# Designing a Minibinder Against TmoS: A Residue-by-Residue Walk-Through

The target is the sensor histidine kinase TmoS from Planctomycetia.

Target sequence: MSAIDLPMIKLPAPAPKSRRAKHEVLWVDDDPNLTAAYARRLLRRSFHVTPASDGMQGYWLTLMNRPDVIVTDLRMPRWEGQDLLECLQENQATAGIPTIVLSGYANQAKGYGLAAKNVVAVLQKPVDFKVLEAVLRRCVS

Starting binder sequence: MSEGEETVEASYDEETGILSLTERVGGEENVFRFPLKNLSEWAEFVHSVAGIESIEELEEYVDSLPDDVSELERALFEFLLEEFKRAAR

The predicted pose of the binder on its target:
């Protein structure tokens, strides 16, 4: 009755890119309206956004889809972004994926001494789209 | 010639609440840690990533995995299925 529409996710090595965009972005955020708004604008800039609603889902989707870049919020209901970042760094398959952190408390996030090699930027919300795109471009060039 | 063996073993540490999947490929070892503390969080995980809402749905999911699915995905969902079955006994 209810849809058991189970996604068939494979670990691609090496996976072909999406036909709709040159670059794959995984966006981990518990605000689906915000994520959808950015996803629509980024698609016109050749970035395809896959959303994840929490760090647990984000970690799984990173393993399955191997995105080119991760955008993540630090504050989420089940896994905070710190837990996600730690899991990503512990594995060679994911430790090299550049990560952009979004925070309403960017100074506090940096205050934890977050020295993750793959965190290439910490941006304070609300994020200026031009700034976001510029950082994304640096990650994929 | 062979591309190297791929094996994935699941282990769960009840003291820390961490499920570890250890992948061995060509002599290299990668450990994927999932801090999923209990059955409730495991149920939330399978629902969140696959839309699974029952042990029967999880079993159907595992039975329907294609032969070329990654060993990581197979090992994870087989482990979770066995744990849910054990808890239901």
């Amino acid at each position: 009755m209810s849809a058991i529409d189970l996604p068939m996710i494979k670990l691609p090595a090496p996976a072909p890119k999406s036909r709709r965009a040159k670059h794959e972005v995984l966006w981990v955020d518990d605000d689906p309206n915000l994520t959808a708004a950015y996803a629509r604008r980024l698609l016109r800039r050749s970035f395809h956004v896959t959303p994840a609603s929490d760090g647990m889902q984000g970690y799984w989707l990173t393993l399955m889809n191997r995105p080119d870049v991760i955008v993540t919020d630090l504050r989420m209901p089940r896994w905070e972004g710190q837990d996600l970042l730690e899991c990503l760094q512990e594995n060679q398959a994911t430790a090299g994926i550049p990560t952009i952190v979004l925070s309403g408390y960017a100074n506090q996030a940096k205050g934890y001494g977050l020295a993750a090699k793959n965190v290439v930027a910490v941006l304070q919300k609300p994020v200026d789209f031009k700034v976001l795109e510029a950082v994304l471009r640096r990650c994929v060039s | 010639m062979s591309e190297g063996e791929e094996t994935v073993e699941a282990s769960y540490d009840e003291e820390t609440g961490i499920l570890s999947l250890t992948e061995r490929v060509g002599g290299e070892e990668n450990v994927f840690r999932f801090p999923l503390k209990n059955l409730s969080e495991w149920a939330e995980f399978v629902h969140s990533v696959a839309g699974i809402e029952s042990i029967e749905e999880l079993e159907e999911y595992v039975d329907s995995l294609p032969d070329d699915v990654s060993e990581l995905e197979r090992a994870l969902f087989e482990f979770l299925l066995e744990e849910f079955k054990r808890a239901a006994r």

Everything below, structures and outcomes alike, was computed by a model that scores interfaces; nothing was measured.

## V to T at position 31 and F to S at position 32

This design was predicted to bind better than the start, and both changes were carried forward. The two residues sit side by side on the binder's third strand. V31 had only grazed the target's N91, and T31 did the same. F32 had packed against the target's L63 and N91, whereas S32 formed a hydrogen bond with N91. The binder also shifted: its N30 gained a hydrogen bond to N91 and its F34 reached L63, while R33 lost its salt bridge with the target's E90. A small polar side chain probably suits the polar N91 better than a bulky aromatic one, though the two changes were not separated.

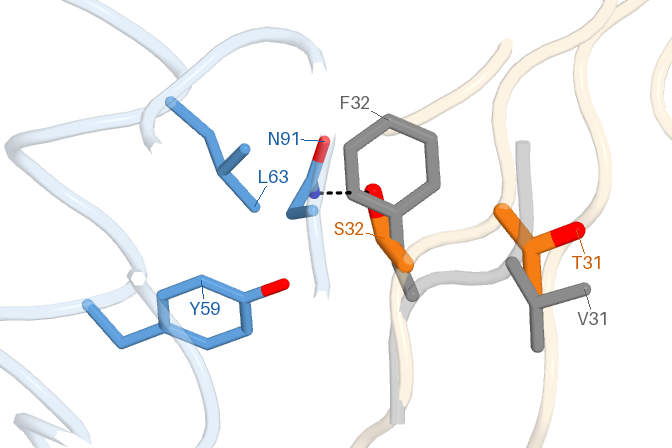
The changes F to S at position 32 and V to T at position 31, near target residues Y59, L63 and N91; the old side chains are gray, the new ones orange and the target's residues blue. Only one of the repeated predictions is pictured each time, with dashes for its possible hydrogen bonds; the discussion ignores those that don't recur across predictions.

## W to M at position 42

Computed binding went up again, so M42 joined the best design so far. Position 42 lies on the binder's first helix, but neither W42 nor M42 made a steady contact with the target. The change swapped a large aromatic side chain for a flexible, greasy one away from the interface. The contacts do not explain the gain.

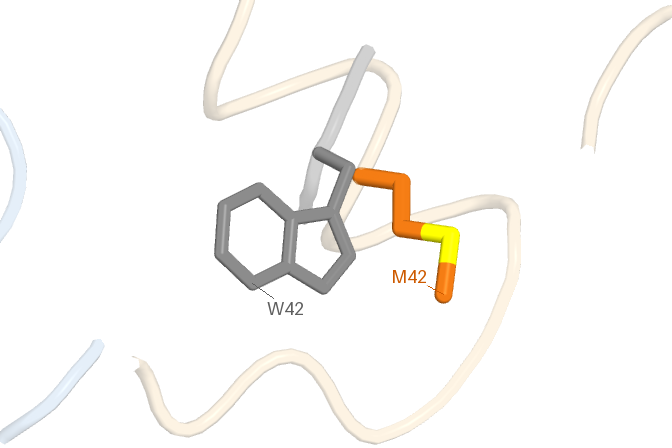
The change W to M at position 42, with the old binder laid onto the new pose and no target residue close enough to be drawn.

## M to P at position 1

This design came out about level with the best design so far, which therefore stayed as it was. Position 1 is in the loose starting segment of the binder, and neither M1 nor P1 held any steady contact with the target. With nothing at the interface altered, a flat result is unsurprising.

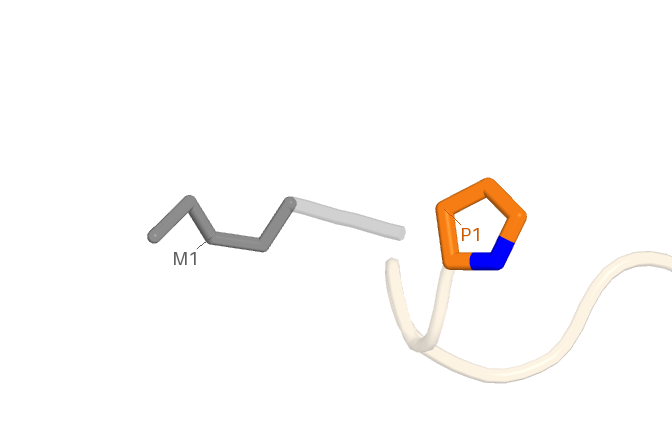
The change M to P at position 1, with the old binder laid onto the new pose and no target residue close enough to be drawn.

## E to K at position 29, E to F at position 41 and A to L at position 50

The design carrying all three changes outperformed the best design so far in silico and took its place. On the third strand, K29 brushed the target's Q92 just as E29 had. On the first helix, L50 made only a glancing contact, as A50 had. The clearest difference was at position 41, also on the first helix: E41 had merely grazed the target's M56, but F41 packed against R78 and W79. The binder moved too, so that its F34 and P35 both reached M56 and the side chain of K37 bonded to the backbone of R78. An aromatic ring is a natural partner for W79, which may have helped, but the three changes came together and the credit cannot be divided.

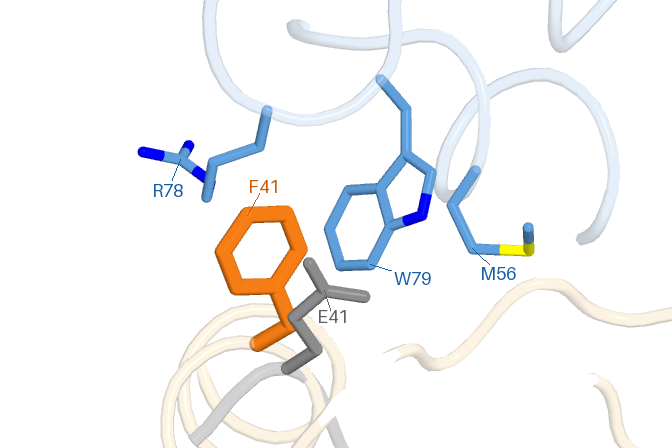
The change E to F at position 41, near target residues M56, R78 and W79.

## R to W at position 33 and F to L at position 41

This pair was expected to make a much weaker binder, and neither change was kept. On the third strand, R33 had lightly touched the target's Y59, C87 and E90; W33 packed on E90, and its backbone bonded to Y59. On the first helix, L41 gave up F41's packing on R78 and W79 and rested on M56 instead. As the binder shifted, F34 and P35 came away from M56, and K37 lost its bond to the backbone of R78. W33 also put an uncharged side chain against the acidic E90, a likely poor match, though the share due to each change is unknown.

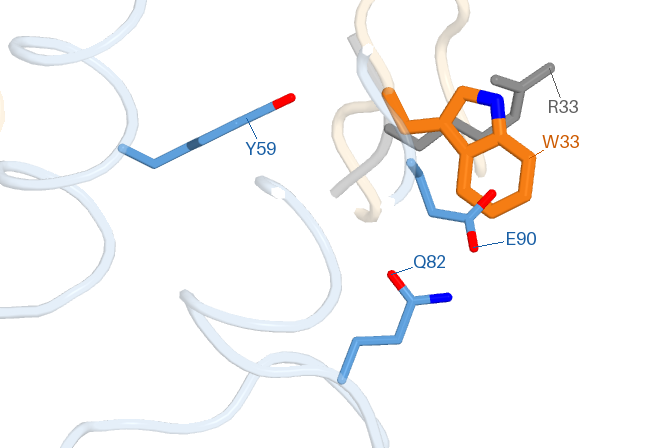
The change R to W at position 33, near target residues Y59, Q82 and E90.

## S to Y at position 32, F to V at position 45 and G to N at position 51

Computed binding went down sharply, and the best design so far was retained. The model could no longer settle on how this binder would dock, so there are no new contacts to compare. Before the changes, S32 bonded to the target's N91, and F45, on the first helix, packed against M56, W60 and W79. G51, in the loop after that helix, touched nothing steadily. V45 is smaller than F45 and has no ring, so it could offer less to the two tryptophans, but the other changes may have contributed.

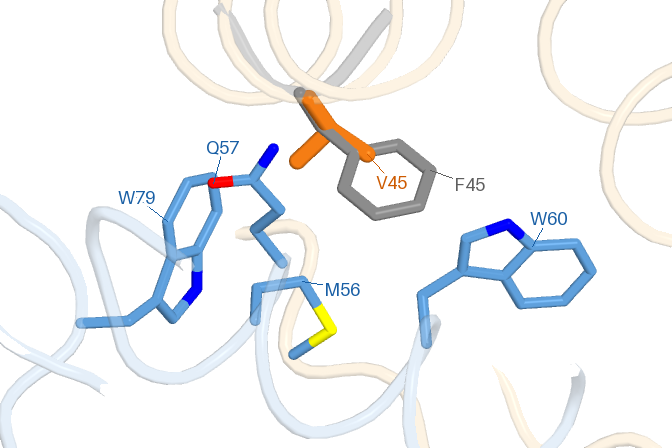
The change F to V at position 45, laid onto the earlier design's pose, near target residues M56, Q57, W60 and W79.

## F to I at position 45 and F to Q at position 77

This design, too, was predicted to bind far worse, and it was set aside. Again the model found no dependable arrangement. Both original side chains had packed on the target's W60: F45 from the first helix, where it also met M56 and W79, and F77 from the third helix. I45 kept a greasy character but lost the ring, while Q77 put a polar group where an aromatic one had been. Losing two aromatic partners of W60 at once is a plausible cause, but the pair does not show which loss mattered more.

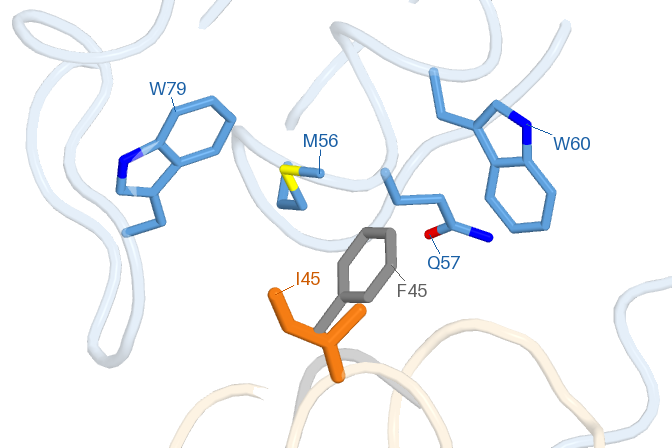
The change F to I at position 45, near target residues M56, Q57, W60 and W79.

## R to A at position 33 and E to R at position 73

A much weaker binder was expected here, and the best design so far stood. R33 had made light contacts with Y59, C87 and E90, and A33 removed most of that side chain along with its charge. On the third helix, E73 had packed against the target's W60 and M64, and R73 reversed its charge. No trustworthy pose emerged, so the contacts cannot say how the binding was disturbed or which change was responsible.

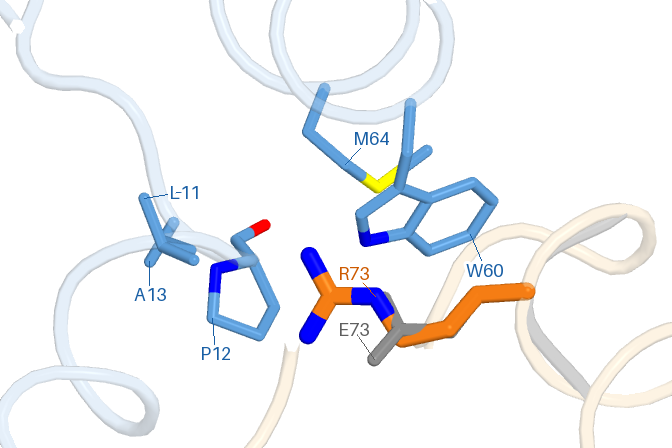
The change E to R at position 73, laid onto the earlier design's pose, near target residues L11, P12, A13, W60 and M64.

## R to I at position 33 and E to T at position 73

This design underperformed in silico by a wide margin, and neither change was adopted. I33 actually gained contacts, packing on the target's C87 and E90 while its backbone bonded to Y59. T73 kept its hold on W60 but lost M64. Elsewhere, the binder's F34 and P35 left M56, and P35's backbone gave up its bond to W79. An uncharged I33 beside acidic E90 seems a poor trade for a positive R33, although the change at position 73 clouds the comparison.

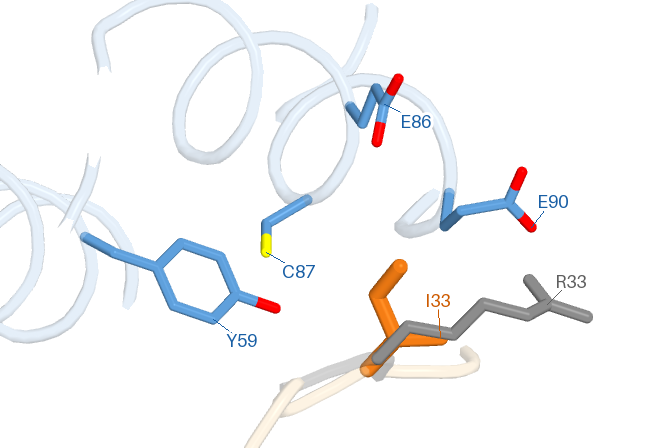
The change R to I at position 33, near target residues Y59, E86, C87 and E90.

## S to P at position 32, F to I at position 41 and F to W at position 45

Together these changes were predicted to bind worse, so the best design so far was unchanged. P32 packed on the target's L63 but could not replace S32's side-chain bond to N91, and the neighboring N30 lost its bonds to N91 and Q92 as well. I41 let go of R78 and W79 and only grazed M56. W45 stayed aromatic and still packed on M56 and W79, but it exchanged W60 for Y59. The lost polar bonds around N91 may have contributed; three changes at once allow nothing firmer.

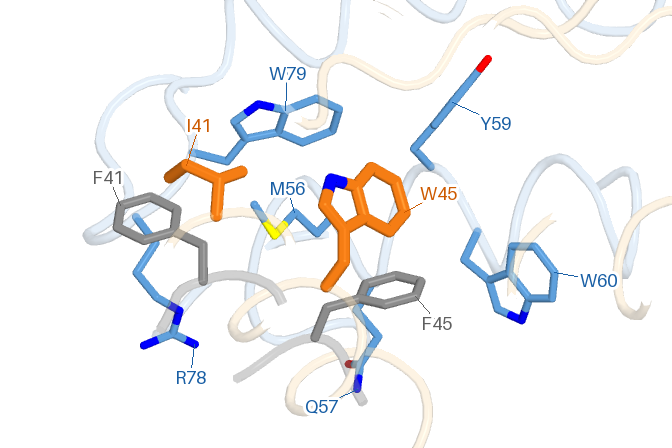
The changes F to W at position 45 and F to I at position 41, near target residues M56, Q57, Y59, W60, R78 and W79.

## F to K at position 41

This single change was expected to give a weaker binder, and F41 remained in place. K41 only grazed the target's M56 and R78, where F41 had packed on R78 and W79. The binder also shifted, taking F34 and P35 off M56 and breaking K37's bond to the backbone of R78. A likely reason is that K41 brought a positive charge toward the positively charged R78 while giving up the ring that had met W79.

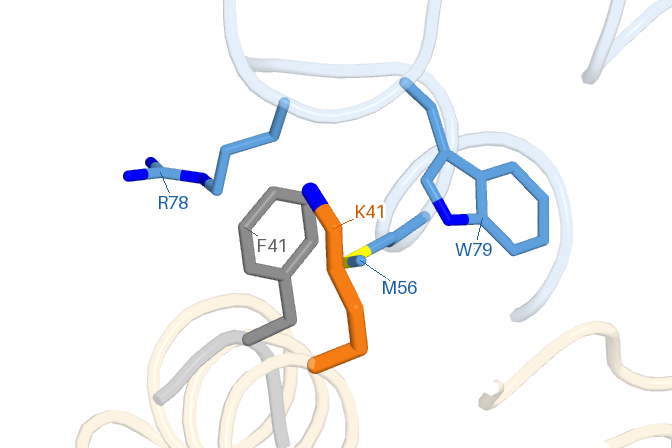
The change F to K at position 41, near target residues M56, R78 and W79.

## L to V at position 50

Computed binding went down, and L50 was kept. L50, near the end of the first helix, had just brushed the target's L6; the shorter V50 had no steady contact. The binder's pose moved slightly, and K37 lost its bond to the backbone of R78. So small a loss of contact at position 50 does not fully explain the result.

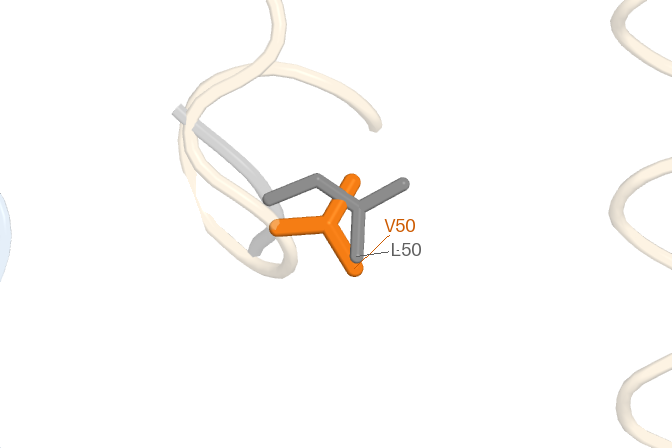
The change L to V at position 50, with the old binder laid onto the new pose and no target residue close enough to be drawn.

## K to H at position 29, K to R at position 37 and L to H at position 50

This design was predicted to bind worse than the best design so far, which held its place. H29 brushed Q92 as K29 had, and H50 made a slight contact with W60 in place of L6. In the loop after the third strand, R37 formed a salt bridge with the target's D83, but K37's bond to the backbone of R78 was gone. P35 also lost its backbone bond to W79. The new pairing of opposite charges evidently did not make up for the rest, though the contacts do not single out a cause.

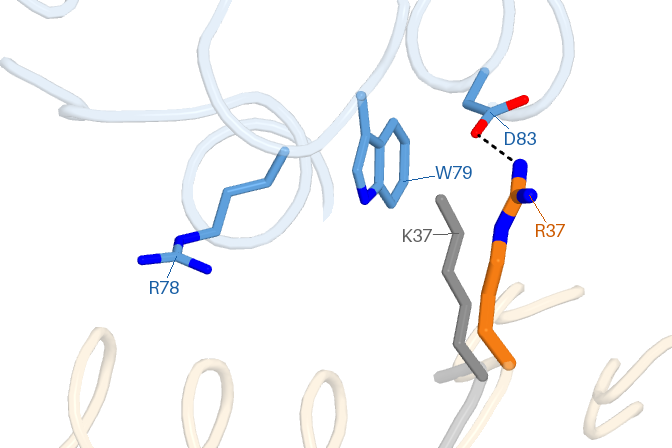
The change K to R at position 37, near target residues R78, W79 and D83.

## F to Y at position 41 and G to K at position 51

Much weaker binding was predicted, and both changes were dropped. This is puzzling, because Y41 kept F41's packing on R78 and W79, added M56, and bonded to the backbone of R78 through its side chain. R33 even regained a salt bridge with E90. K51 touched nothing steadily, as G51 had. Against these gains, F34 and P35 lost their packing on M56. The contacts do not account for so large a drop.

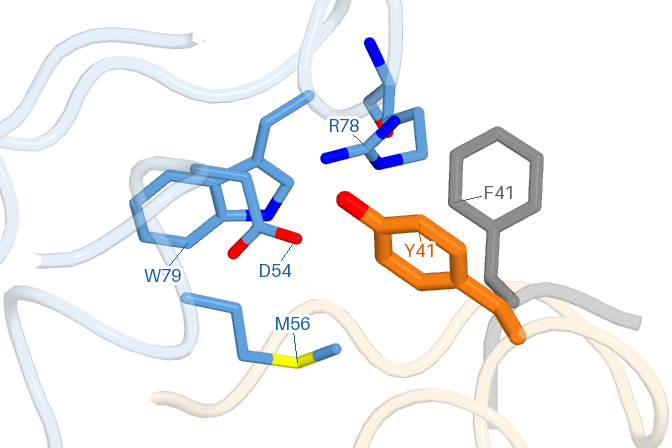
The change F to Y at position 41, near target residues D54, M56, R78 and W79.

## R to I at position 33 and K to E at position 37

This design was expected to be a weaker binder, and the best design so far stayed put. I33 once more packed on C87 and E90, with its backbone bonded to Y59. E37 had no steady contact, so K37's bond to the backbone of R78 disappeared. F34 and P35 also left M56. Replacing positive R33 with a greasy side chain beside E90 may again have been unfavorable, but the change at position 37 could equally have contributed.

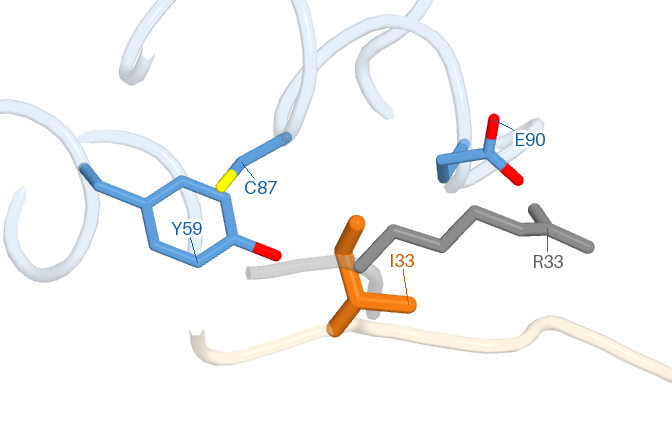
The change R to I at position 33, near target residues Y59, C87 and E90.

## F to L at position 45

On its own, this change was predicted to make binding far worse, and F45 was retained. F45 had packed on the target's M56, W60 and W79. With L45, the model could not place the binder with any confidence. Since L45 is also greasy, the likeliest loss is the aromatic ring that had faced the two tryptophans.

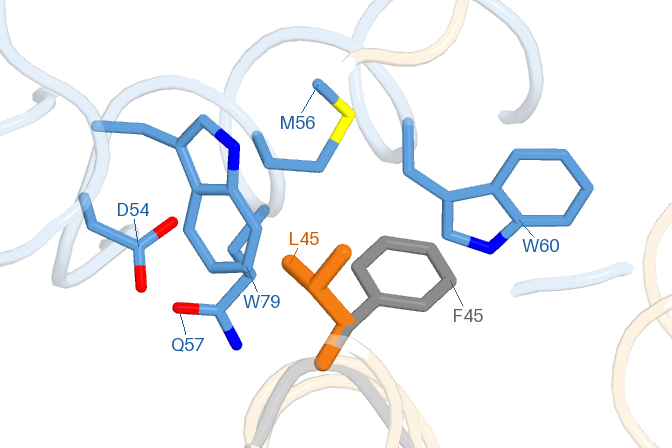
The change F to L at position 45, laid onto the earlier design's pose, near target residues D54, M56, Q57, W60 and W79.

## The best design overall

The best design overall was the one that first combined K29, F41 and L50 with the earlier T31, S32 and M42. It was predicted to bind far better than the start.

Final binder sequence: MSEGEETVEASYDEETGILSLTERVGGEKNTSRFPLKNLSFMAEFVHSVLGIESIEELEEYVDSLPDDVSELERALFEFLLEEFKRAAR

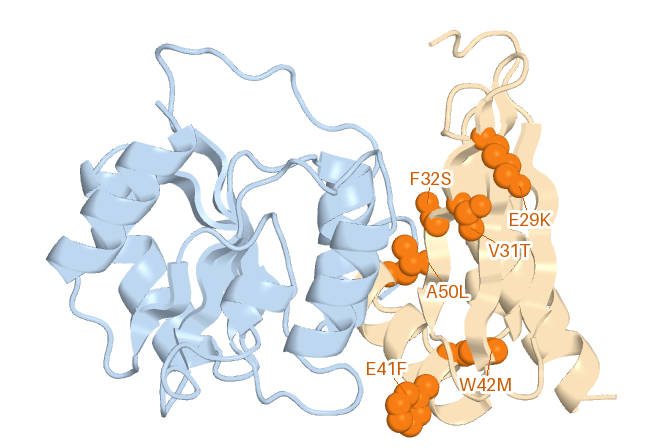
The whole final complex, with the target pale blue, the binder pale orange and the side chains that differ from the start shown as orange spheres.

## What this target wants from a binder

The predictions favor an aromatic, greasy center facing the target's W60, M56 and W79. F45 is its best-supported member: L45 alone was predicted to be much worse, and designs with V, I or W there also fell, though alongside other changes. F34, F77 and L76 add to the packing on W60, but F77 was altered only once, in company, and the other two never were.

At position 41, the predictions favor F against R78 and W79. K41 alone was worse, and L, I and Y did no better in combinations. Y41 warns that keeping contacts, or even adding one, does not guarantee a better prediction.

Around N91, small polar residues look suitable: N30 and S32 both bond there, and designs with Y32 or P32 were weaker, though never through that change alone. Near E90, keeping R33 looks prudent, since every design that replaced it fell, always with a second change. K37 and E73 deserve similar, equally tentative caution. L50 is preferred to V50, for reasons the contacts leave unclear, and the gain from M42 is likewise unexplained.

What to avoid, then, is trimming the ring at position 45, placing a positive charge at position 41, or trading away the polar contacts at N91 for bulk.